Scientist: The target is a DUF177 domain-containing protein from Bacteroidota, possibly just one domain of it: MKGLREYVIPFIGLKNGLHHFNFEIGAPFFSHFPDSLIRECGLFVDLAFDKKERLFVLNFDISGTISTECDRCGQALDLPIHGNHTLYVKKGEQPEEEDEEEDITWIADGESELDTSEWIYEFIHLSIPVRKLHPDLADGTPGCNPDILARLGHNEDQPKDSDPRWDQLRTIIKDK

The starting binder is a nanobody: EVQLVESGGGLVQAGGSLRLSCVASGITVSDKPMAWYRQPPGNERDWVATIGKTGNHYADSVKGRFTVSRDNAKNTLYLQMNSLEPEDTATYYCWDFDNEIWGQGTLVTVSS

In silico complex, binder last:
């Protein structure tokens, strides 16, 4: 209960309509999730909570930086992440035969508050790219420390597609 | 075409101030998450500050010295840098989370 209470919305006291909640997510948040691979981060979650009679529409806008390691060079990486996720919460009893839809969940009619912490956790992970890399520079060169890249690969592992001869061939073929 | 163009960098003495601008085209900066990052010479790009819809975050190294803001009428993101230190020397980039695009960068050099 401690440390996650601020992510609970006591919706029974809210008027119908749109409400905004802001959460700052850092390392203490993830200490409550023992399987988390995220330990250090600075994230903002902007929750747009639209309360209707029998339906809540929750939009989570997640932005910020996670501290991780680059999958290419192994060095520290301040990875920018962003995600926008919509969840529908329906009042009532979930039909037994209905397929579980990832953007729909059910709460009992007697509930008075909504704990958003597990959804925030899941949506943060959905916002992390599969491969975590230092972003390329504006000119397309790798954003990793070049001294580290040189030590990892003595052959300057360029993609074969970036061979200058291939670029020259593309030009010749195009002009024929 | 989405473009971000940073400007306002230059040479400044330690303790000085600079304001960086990032002018956006092809997108609007209002109500969008955007950020500033910096790349010290020969090093990786580090996060500096984020401006979200309703709030801001700052890296510990710049907290209290830097302020991120935007002017929606000019479609421009700002980074106000005060009490500059030689460790703040870097190329500064703005970042658009939605389109995942960087600007070209603007160089800030802080002399001791």
């Amino acid at each position: 209960m401690k440390g996650l209470r601020e992510y609970v919305i006591p919706f029974i006291g809210l008027k119908n309509g749109l409400h905004h909640f802001n959460f700052e997510i850092g390392a203490p948040f993830f200490s409550h999730f023992p399987d988390s691979l995220i330990r250090e981060c600075g994230l903002f979650v902007d929750l747009a909570f639209d309360k209707k009679e029998r339906l809540f529409v929750l939009n989570f806008d997640i932005s910020g930086t996670i501290s991780t390691e680059c999958d290419r060079c192994g060095q520290a990486l301040d990875l920018p992440i962003h995600g926008n996720h919509t969840l529908y919460v329906k009042k009532g009893e979930q039909p037994e035969e209905e397929d579980e839809e990832e953007d729909i969940t059910w709460i009992a009619d007697g509930e008075s508050e909504l704990d958003t912490s597990e959804w925030i956790y899941e949506f943060i992970h959905l916002s992390i790219p599969v491969r975590k890399l230092h972003p390329d520079l504006a000119d397309g060169t790798p954003g990793c420390n070049p001294d580290i890249l040189a030590r990892l690969g003595h052959n300057e592992d360029q993609p074969k597609d970036s061979d200058p001869r291939w670029d020259q061939l593309r030009t010749i073929i195009k002009d024929k | 075409e989405v473009q971000l163009v940073e400007s306002g960098g230059g040479l400044v003495q330690a303790g000085g101030s600079l304001r960086l601008s990032c002018v956006a085209s092809g997108i609007t900066v209002s109500d969008k998450p955007m950020a500033w990052y910096r790349q010290p010479p020969g090093n990786e790009r580090d996060w500096v500050a984020t401006i979200g819809k309703t709030g801001n975050h700052y890296a510990d190294s710049v907290k209290g010295r830097f302020t991120v803001s935007r002017d929606n009428a000019k479609n421009t993101l700002y980074l106000q840098m005060n009490s500059l230190e030689p460790e703040d020397t870097a190329t500064y980039y703005c970042w658009d989370f939605d389109n995942e695009i960087w600007g070209q960068g603007t160089l800030v050099t802080v002399s001791s």

With each chain numbered sequentially, how does the nanobody sit?

Colleague: Its structures and binding effects all come from computation on modelled interfaces, not from measurement. It lies against the target's strands. In CDR3, Trp95 and Phe97 rest on target Pro80, with Phe97 also reaching Ser63 and Gly64. CDR1's Pro33 touches target Ser63, while CDR2 meets the surface around target Phe44. Framework Tyr37 and Trp47 hydrogen-bond to target Thr65 and Asp78 respectively, and framework Glu44 and Trp102 touch the target's loops.

Scientist: What happens with lysine 53 to glutamate plus glycine 55 to tyrosine, both in CDR2?

Colleague: The pair is computed to be strongly unfavorable. Lys53 originally lies against target Asp46, and Gly55 grazes target Phe44. The mutant has no reliable pose. Glutamate might repel Asp46, but either mutation could be responsible.

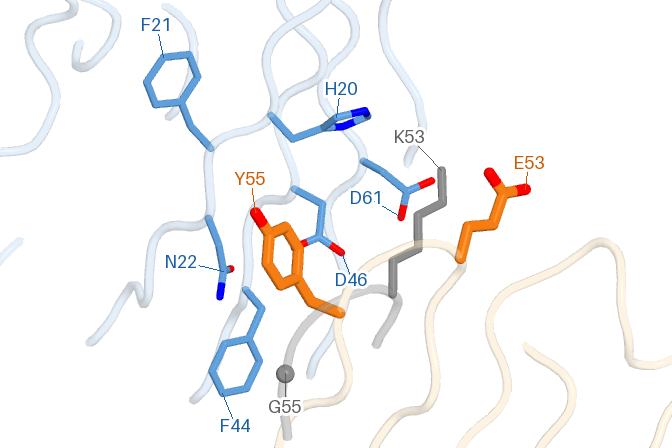
Lysine 53 to glutamate and glycine 55 to tyrosine near target Phe44 and Asp46, with old side chains gray, new ones orange and target residues blue. In every panel, a dashed line is a polar contact in that particular model; the text counts only contacts that most of the models share.

Scientist: And lysine 53 to arginine with phenylalanine 97 to glycine?

Colleague: This is computed to be very unfavorable too, and its placement is uncertain. Arginine preserves the positive charge near target Asp46, whereas glycine removes the ring covering target Ser63, Gly64 and Pro80. I suspect the missing ring, though this mutant cannot separate the two.

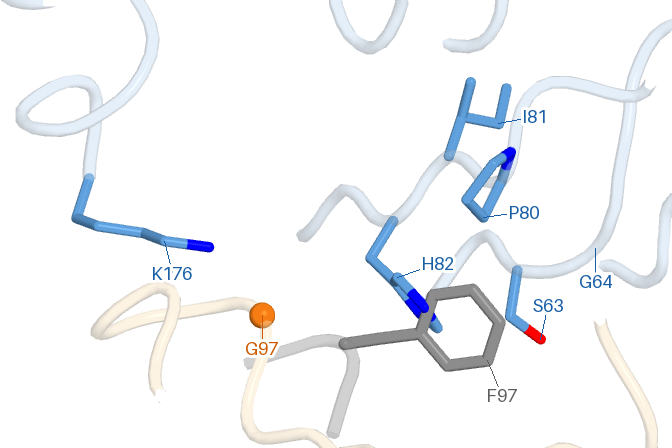
Phenylalanine 97 to glycine beside target Ser63, Gly64 and Pro80.

Scientist: What about phenylalanine 97 to threonine alone?

Colleague: On its own, it is computed to be highly unfavorable, leaving no dependable pose. A flat aromatic ring can lie closely over glycine and against proline, as Phe97 does on the target. Short, polar threonine probably cannot cover that surface.

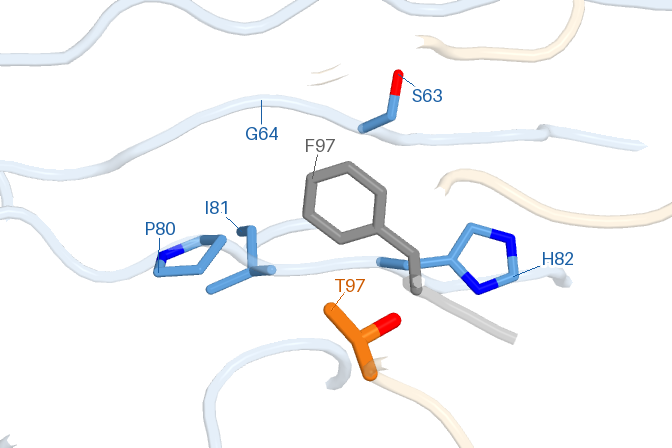
Phenylalanine 97 to threonine near target Gly64 and Pro80.

Scientist: Suppose threonine 54 to serine accompanies phenylalanine 97 to threonine.

Colleague: The result is again computed to be strongly unfavorable, with the binding position unresolved. Serine trims a methyl group from CDR2's Thr54, which touches target Asn22. Since Thr97 is damaging by itself, we learn little about Ser54.

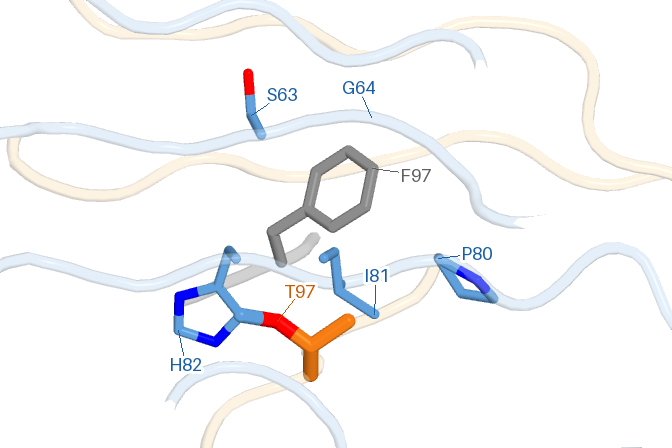
Phenylalanine 97 to threonine with target Ser63, Pro80 and His82.

Scientist: How about asparagine 56 to alanine and aspartate 98 to glutamine?

Colleague: Together they are computed to be favorable, and this mutant becomes the best design so far. In CDR2, Asn56 only brushes target Phe44, and Ala56 brushes both Phe44 and Glu24. In CDR3, residue 98 skims target His82 before and after. Binder Lys53 loses its packing on target Asp46. These contacts don't explain the gain, although shedding a negative charge might help against an acidic target.

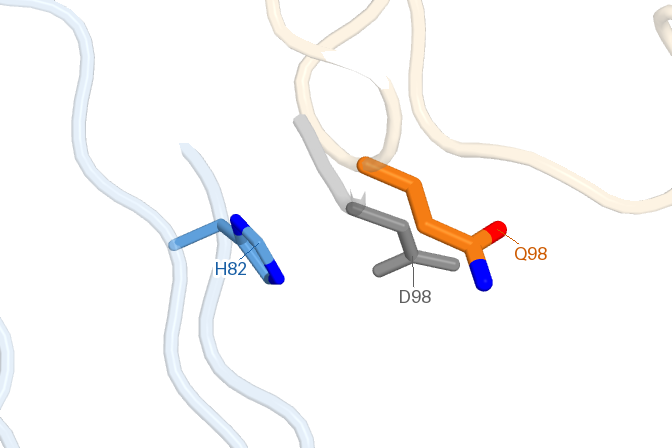
Aspartate 98 to glutamine next to target His82.

Scientist: Building on that, what of tryptophan 95 to tyrosine and phenylalanine 97 to glutamine?

Colleague: That combination is computed to be heavily unfavorable. Both original rings press on target Pro80. One shrinks, the other gives way to a flexible polar chain, and no convincing pose remains. Lost aromatic cover is a plausible cause, but Tyr95 cannot be judged separately.

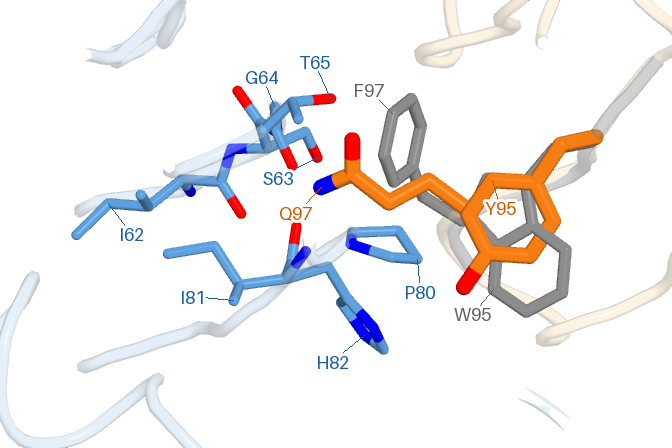
Tryptophan 95 to tyrosine and phenylalanine 97 to glutamine, laid onto the earlier design's pose near target Gly64 and Pro80.

Scientist: What does glycine 55 to tyrosine do by itself?

Colleague: Against the best design so far, it is computed to be very unfavorable. Glycine hardly meets target Glu24 and Phe44, while tyrosine packs against Phe44 and hydrogen-bonds to target Ser63. Binder Thr54 also gains a hydrogen bond to target Asn22. However, binder His57 loses its bond to the backbone of target Leu43, and binder Glu44 leaves target Asn145. The bulky ring may win its contacts by shifting the rest of the interface.

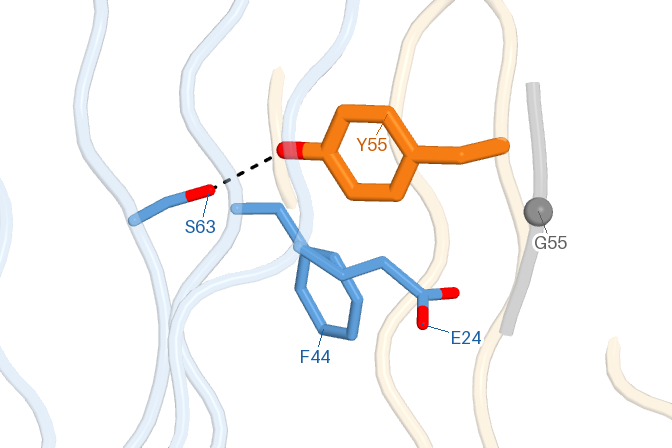
Glycine 55 to tyrosine among target Glu24, Phe44 and Ser63.

Scientist: And proline 33 to arginine with asparagine 99 to serine?

Colleague: This pair is computed to be favorable and is carried forward. Where Pro33 touches just target Ser63, Arg33 also lies along target Phe44 and forms a salt bridge with target Asp46. Residue 99, in CDR3, makes no lasting contact in either form. Binder Gln39 and Arg45 gain loop contacts, binder Gly42 loses one, and binder His57 trades its hydrogen bond to target Leu43 for one to Glu24. Arginine's reach and charge look like the explanation, though it isn't isolated.

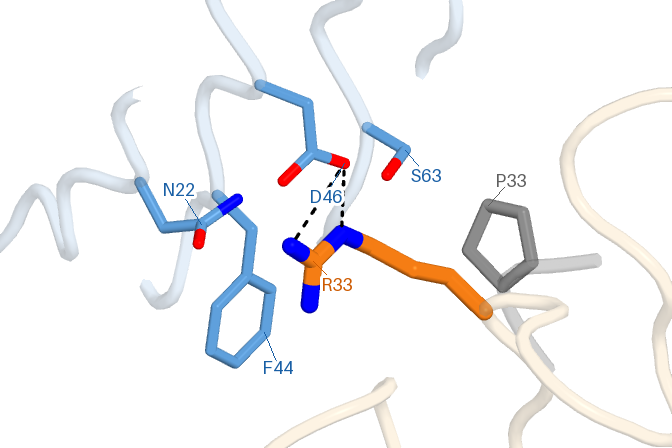
Proline 33 to arginine near target Phe44, Asp46 and Ser63.

Scientist: From there, what about arginine 33 to glycine and phenylalanine 97 to methionine?

Colleague: They are computed to be strongly unfavorable, with no trustworthy pose. Glycine cannot bridge to target Asp46 or cover Phe44. Methionine is hydrophobic but lacks the flat face that Phe97 presents to target Pro80. Either loss could matter.

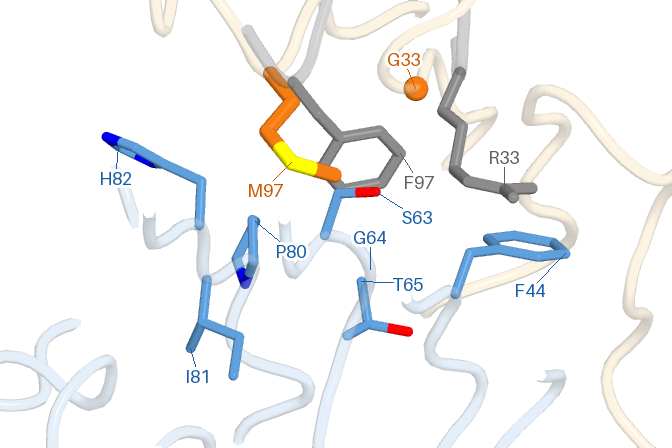
Arginine 33 to glycine and phenylalanine 97 to methionine around target Phe44, Ser63 and Pro80.

Scientist: Take arginine 33 to leucine with histidine 57 to serine.

Colleague: Here the effect is computed to be highly unfavorable, and the pose is unsettled. Leucine has no charge to offer target Asp46. Serine is probably too short to replace CDR2's His57, which lies on target Glu24 and Phe44 and hydrogen-bonds to the former. Both mutations may thin out the same patch.

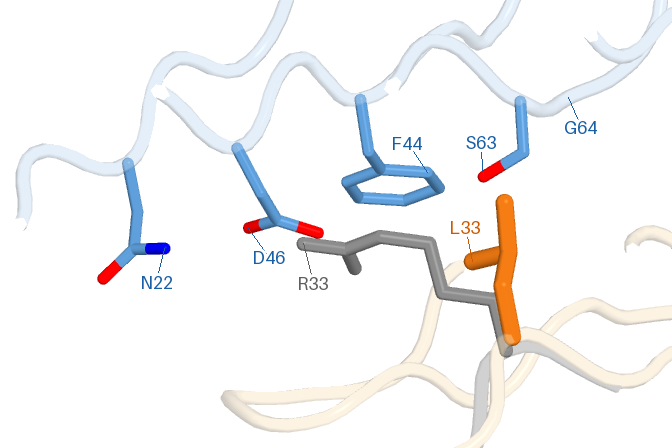
Arginine 33 to leucine, laid onto the earlier design's pose beside target Phe44, Asp46 and Ser63.

Scientist: What about histidine 57 to leucine?

Colleague: This mutation is computed to be favorable, giving a new best design so far. Leucine gives up the hydrogen bond to target Glu24 but packs across Glu24, Gly42, Leu43 and Phe44. Elsewhere, binder Lys53 forms a salt bridge with target Asp46, and binder Glu100 hydrogen-bonds to target His82 as Gln98 moves off it. A nonpolar fit seems worth more here than histidine's hydrogen bond.

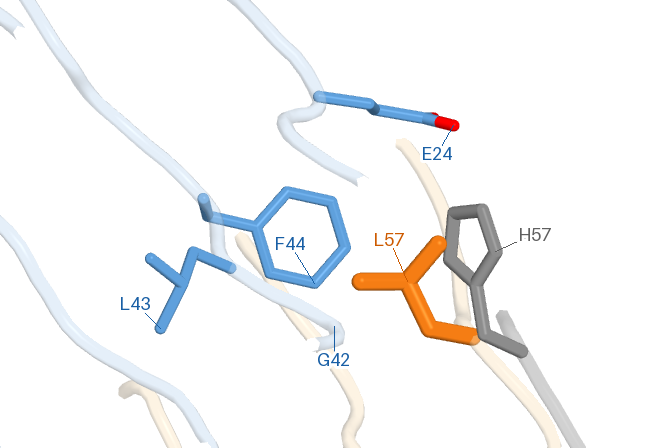
Histidine 57 to leucine against target Glu24, Gly42, Leu43 and Phe44.

Scientist: And then leucine 57 to arginine?

Colleague: It is computed to be very unfavorable, and the nanobody has no clear placement. Although target Glu24 might seem a good partner for arginine, the long, charged chain probably fits poorly where leucine nestles against target Gly42, Leu43 and Phe44.

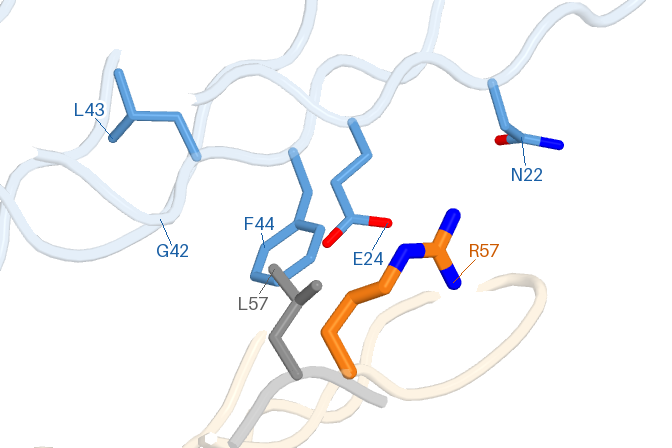
Leucine 57 to arginine near target Glu24 and Phe44.

Scientist: How do threonine 50 to serine and phenylalanine 97 to asparagine fare?

Colleague: Jointly they are computed to be strongly unfavorable, without a credible pose. CDR2's Thr50 rests on target Phe44, and serine offers less surface. Phe97 by now adds a backbone hydrogen bond to target His82 to its packing. Small, polar asparagine likely shares threonine's shortcoming there, leaving Ser50's effect unknown.

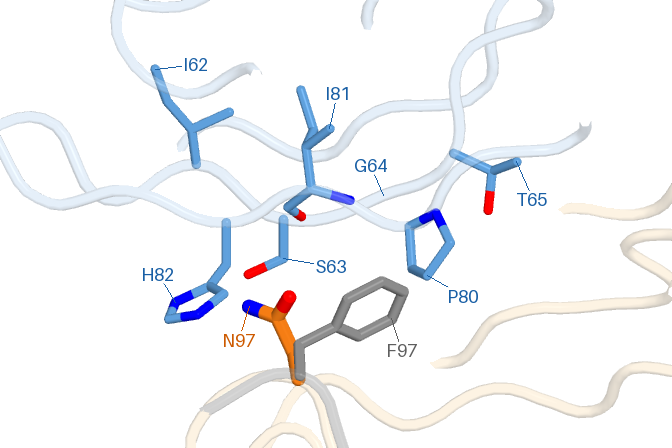
Phenylalanine 97 to asparagine, laid onto the earlier design's pose near target Gly64, Pro80 and His82.

Scientist: What of arginine 33 to serine plus glycine 52 to methionine?

Colleague: This mutant is computed to be heavily unfavorable, and its pose is in doubt. Serine cannot reproduce Arg33's salt bridge to target Asp46 or its reach over Phe44. Methionine adds bulk in CDR2 where Gly52 just grazes that same ring. Their shares can't be separated.

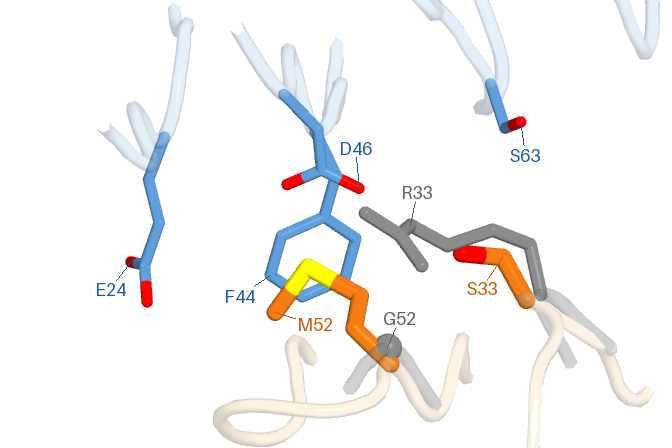
Arginine 33 to serine and glycine 52 to methionine, laid onto the earlier design's pose by target Phe44 and Asp46.

Scientist: And isoleucine 51 to glycine with glycine 55 to glutamine?

Colleague: These are computed to be roughly neutral, so the best design so far stands. Both CDR2 residues start in faint contact with target Phe44. Gly51 has no stable contact, Gln55 settles against target Glu24, and binder Lys53 loses its salt bridge to target Asp46. Gains and losses may cancel. Position 55 can apparently take a flexible side chain, at least alongside Gly51.

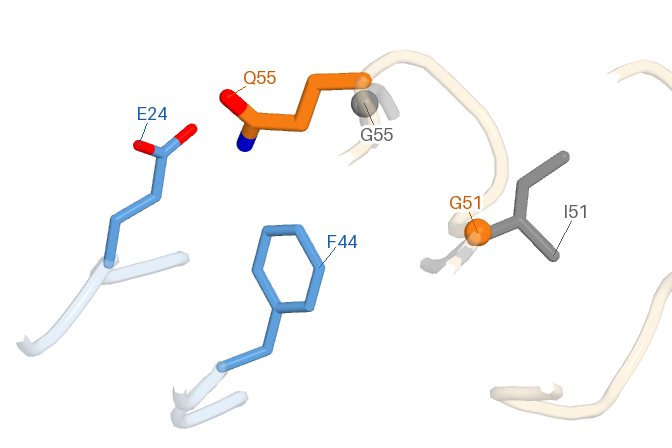
Isoleucine 51 to glycine and glycine 55 to glutamine near target Glu24 and Phe44.

Scientist: What does glycine 52 to proline do?

Colleague: Proline there is computed to be unfavorable. It turns a glancing contact with target Phe44 into real packing, and binder Arg33 picks up target Asp61. But binder Lys53 stops packing against target Asp46, and binder Leu57 lifts off target Leu43. The rigid ring may nudge CDR2 out of its fit.

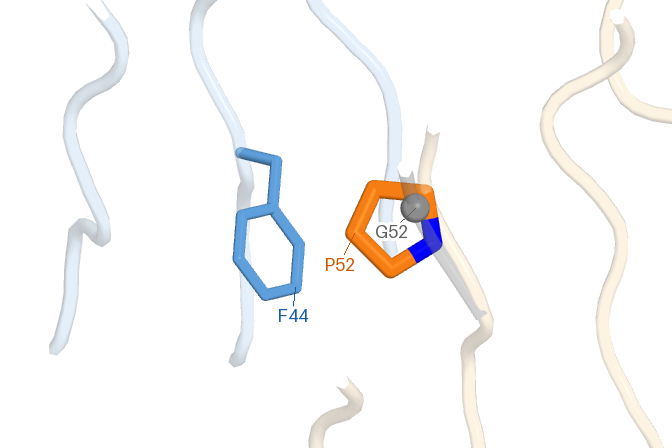
Glycine 52 to proline beside target Phe44.

Scientist: And glycine 52 to leucine with lysine 53 to arginine?

Colleague: The two are computed to be very unfavorable. Leu52 packs against target Phe44, and Arg53 keeps the salt bridge to target Asp46 without lysine's packing. Binder Arg33 and Trp102 gain contacts, but binder Thr50 loses target Phe44, and binder Leu57 loses target Gly42 and Leu43. As with proline, bulk at 52 may displace its neighbors, though Arg53 could contribute.

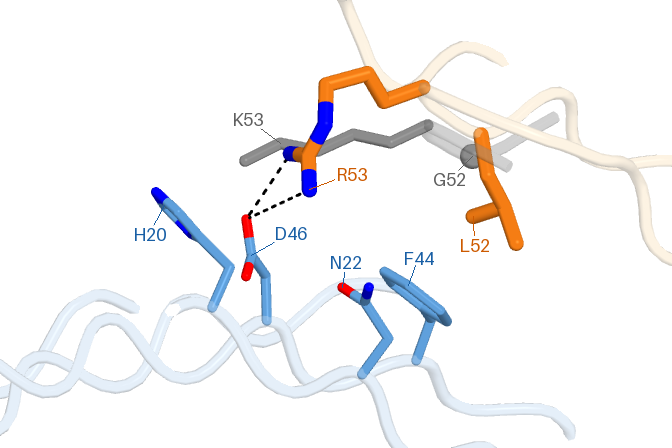
Glycine 52 to leucine and lysine 53 to arginine near target Phe44 and Asp46.

Scientist: Which design is best overall?

Colleague: The one carrying Arg33, Ala56, Leu57, Gln98 and Ser99: EVQLVESGGGLVQAGGSLRLSCVASGITVSDKRMAWYRQPPGNERDWVATIGKTGALYADSVKGRFTVSRDNAKNTLYLQMNSLEPEDTATYYCWDFQSEIWGQGTLVTVSS

Its predicted binding is far better than the starting design's, and its modelled interface is confident.

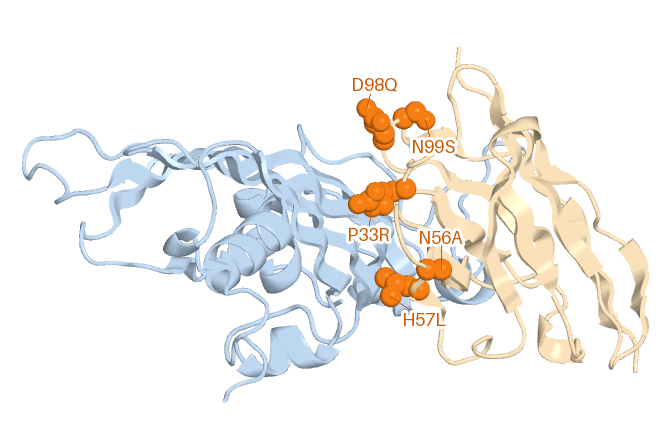
The whole final complex, with the target pale blue, the binder pale orange and side chains that differ from the start as orange spheres.

Scientist: So what does this target want from a binder?

Colleague: The predictions favor aromatic cover over target Gly64 and Pro80, supplied by binder Phe97 with Trp95 beside it. Every mutant lacking Phe97 fares much worse, although only threonine is examined alone. They also favor compact, hydrophobic leucine at binder position 57, against target Gly42, Leu43 and Phe44. Positive charge appears to suit target Asp46, especially from binder Arg33, supported by Lys53. Framework Tyr37 and Trp47 hold target Thr65 and Asp78 in both the starting and final models, but are never varied.

The predictions argue against small or polar replacements at binder position 97, arginine at 57, tyrosine at 55 and, less directly, giving up Arg33. Position 52 seems best left as glycine, because extra contact with target Phe44 is a poor trade when the neighboring residues lose their fit.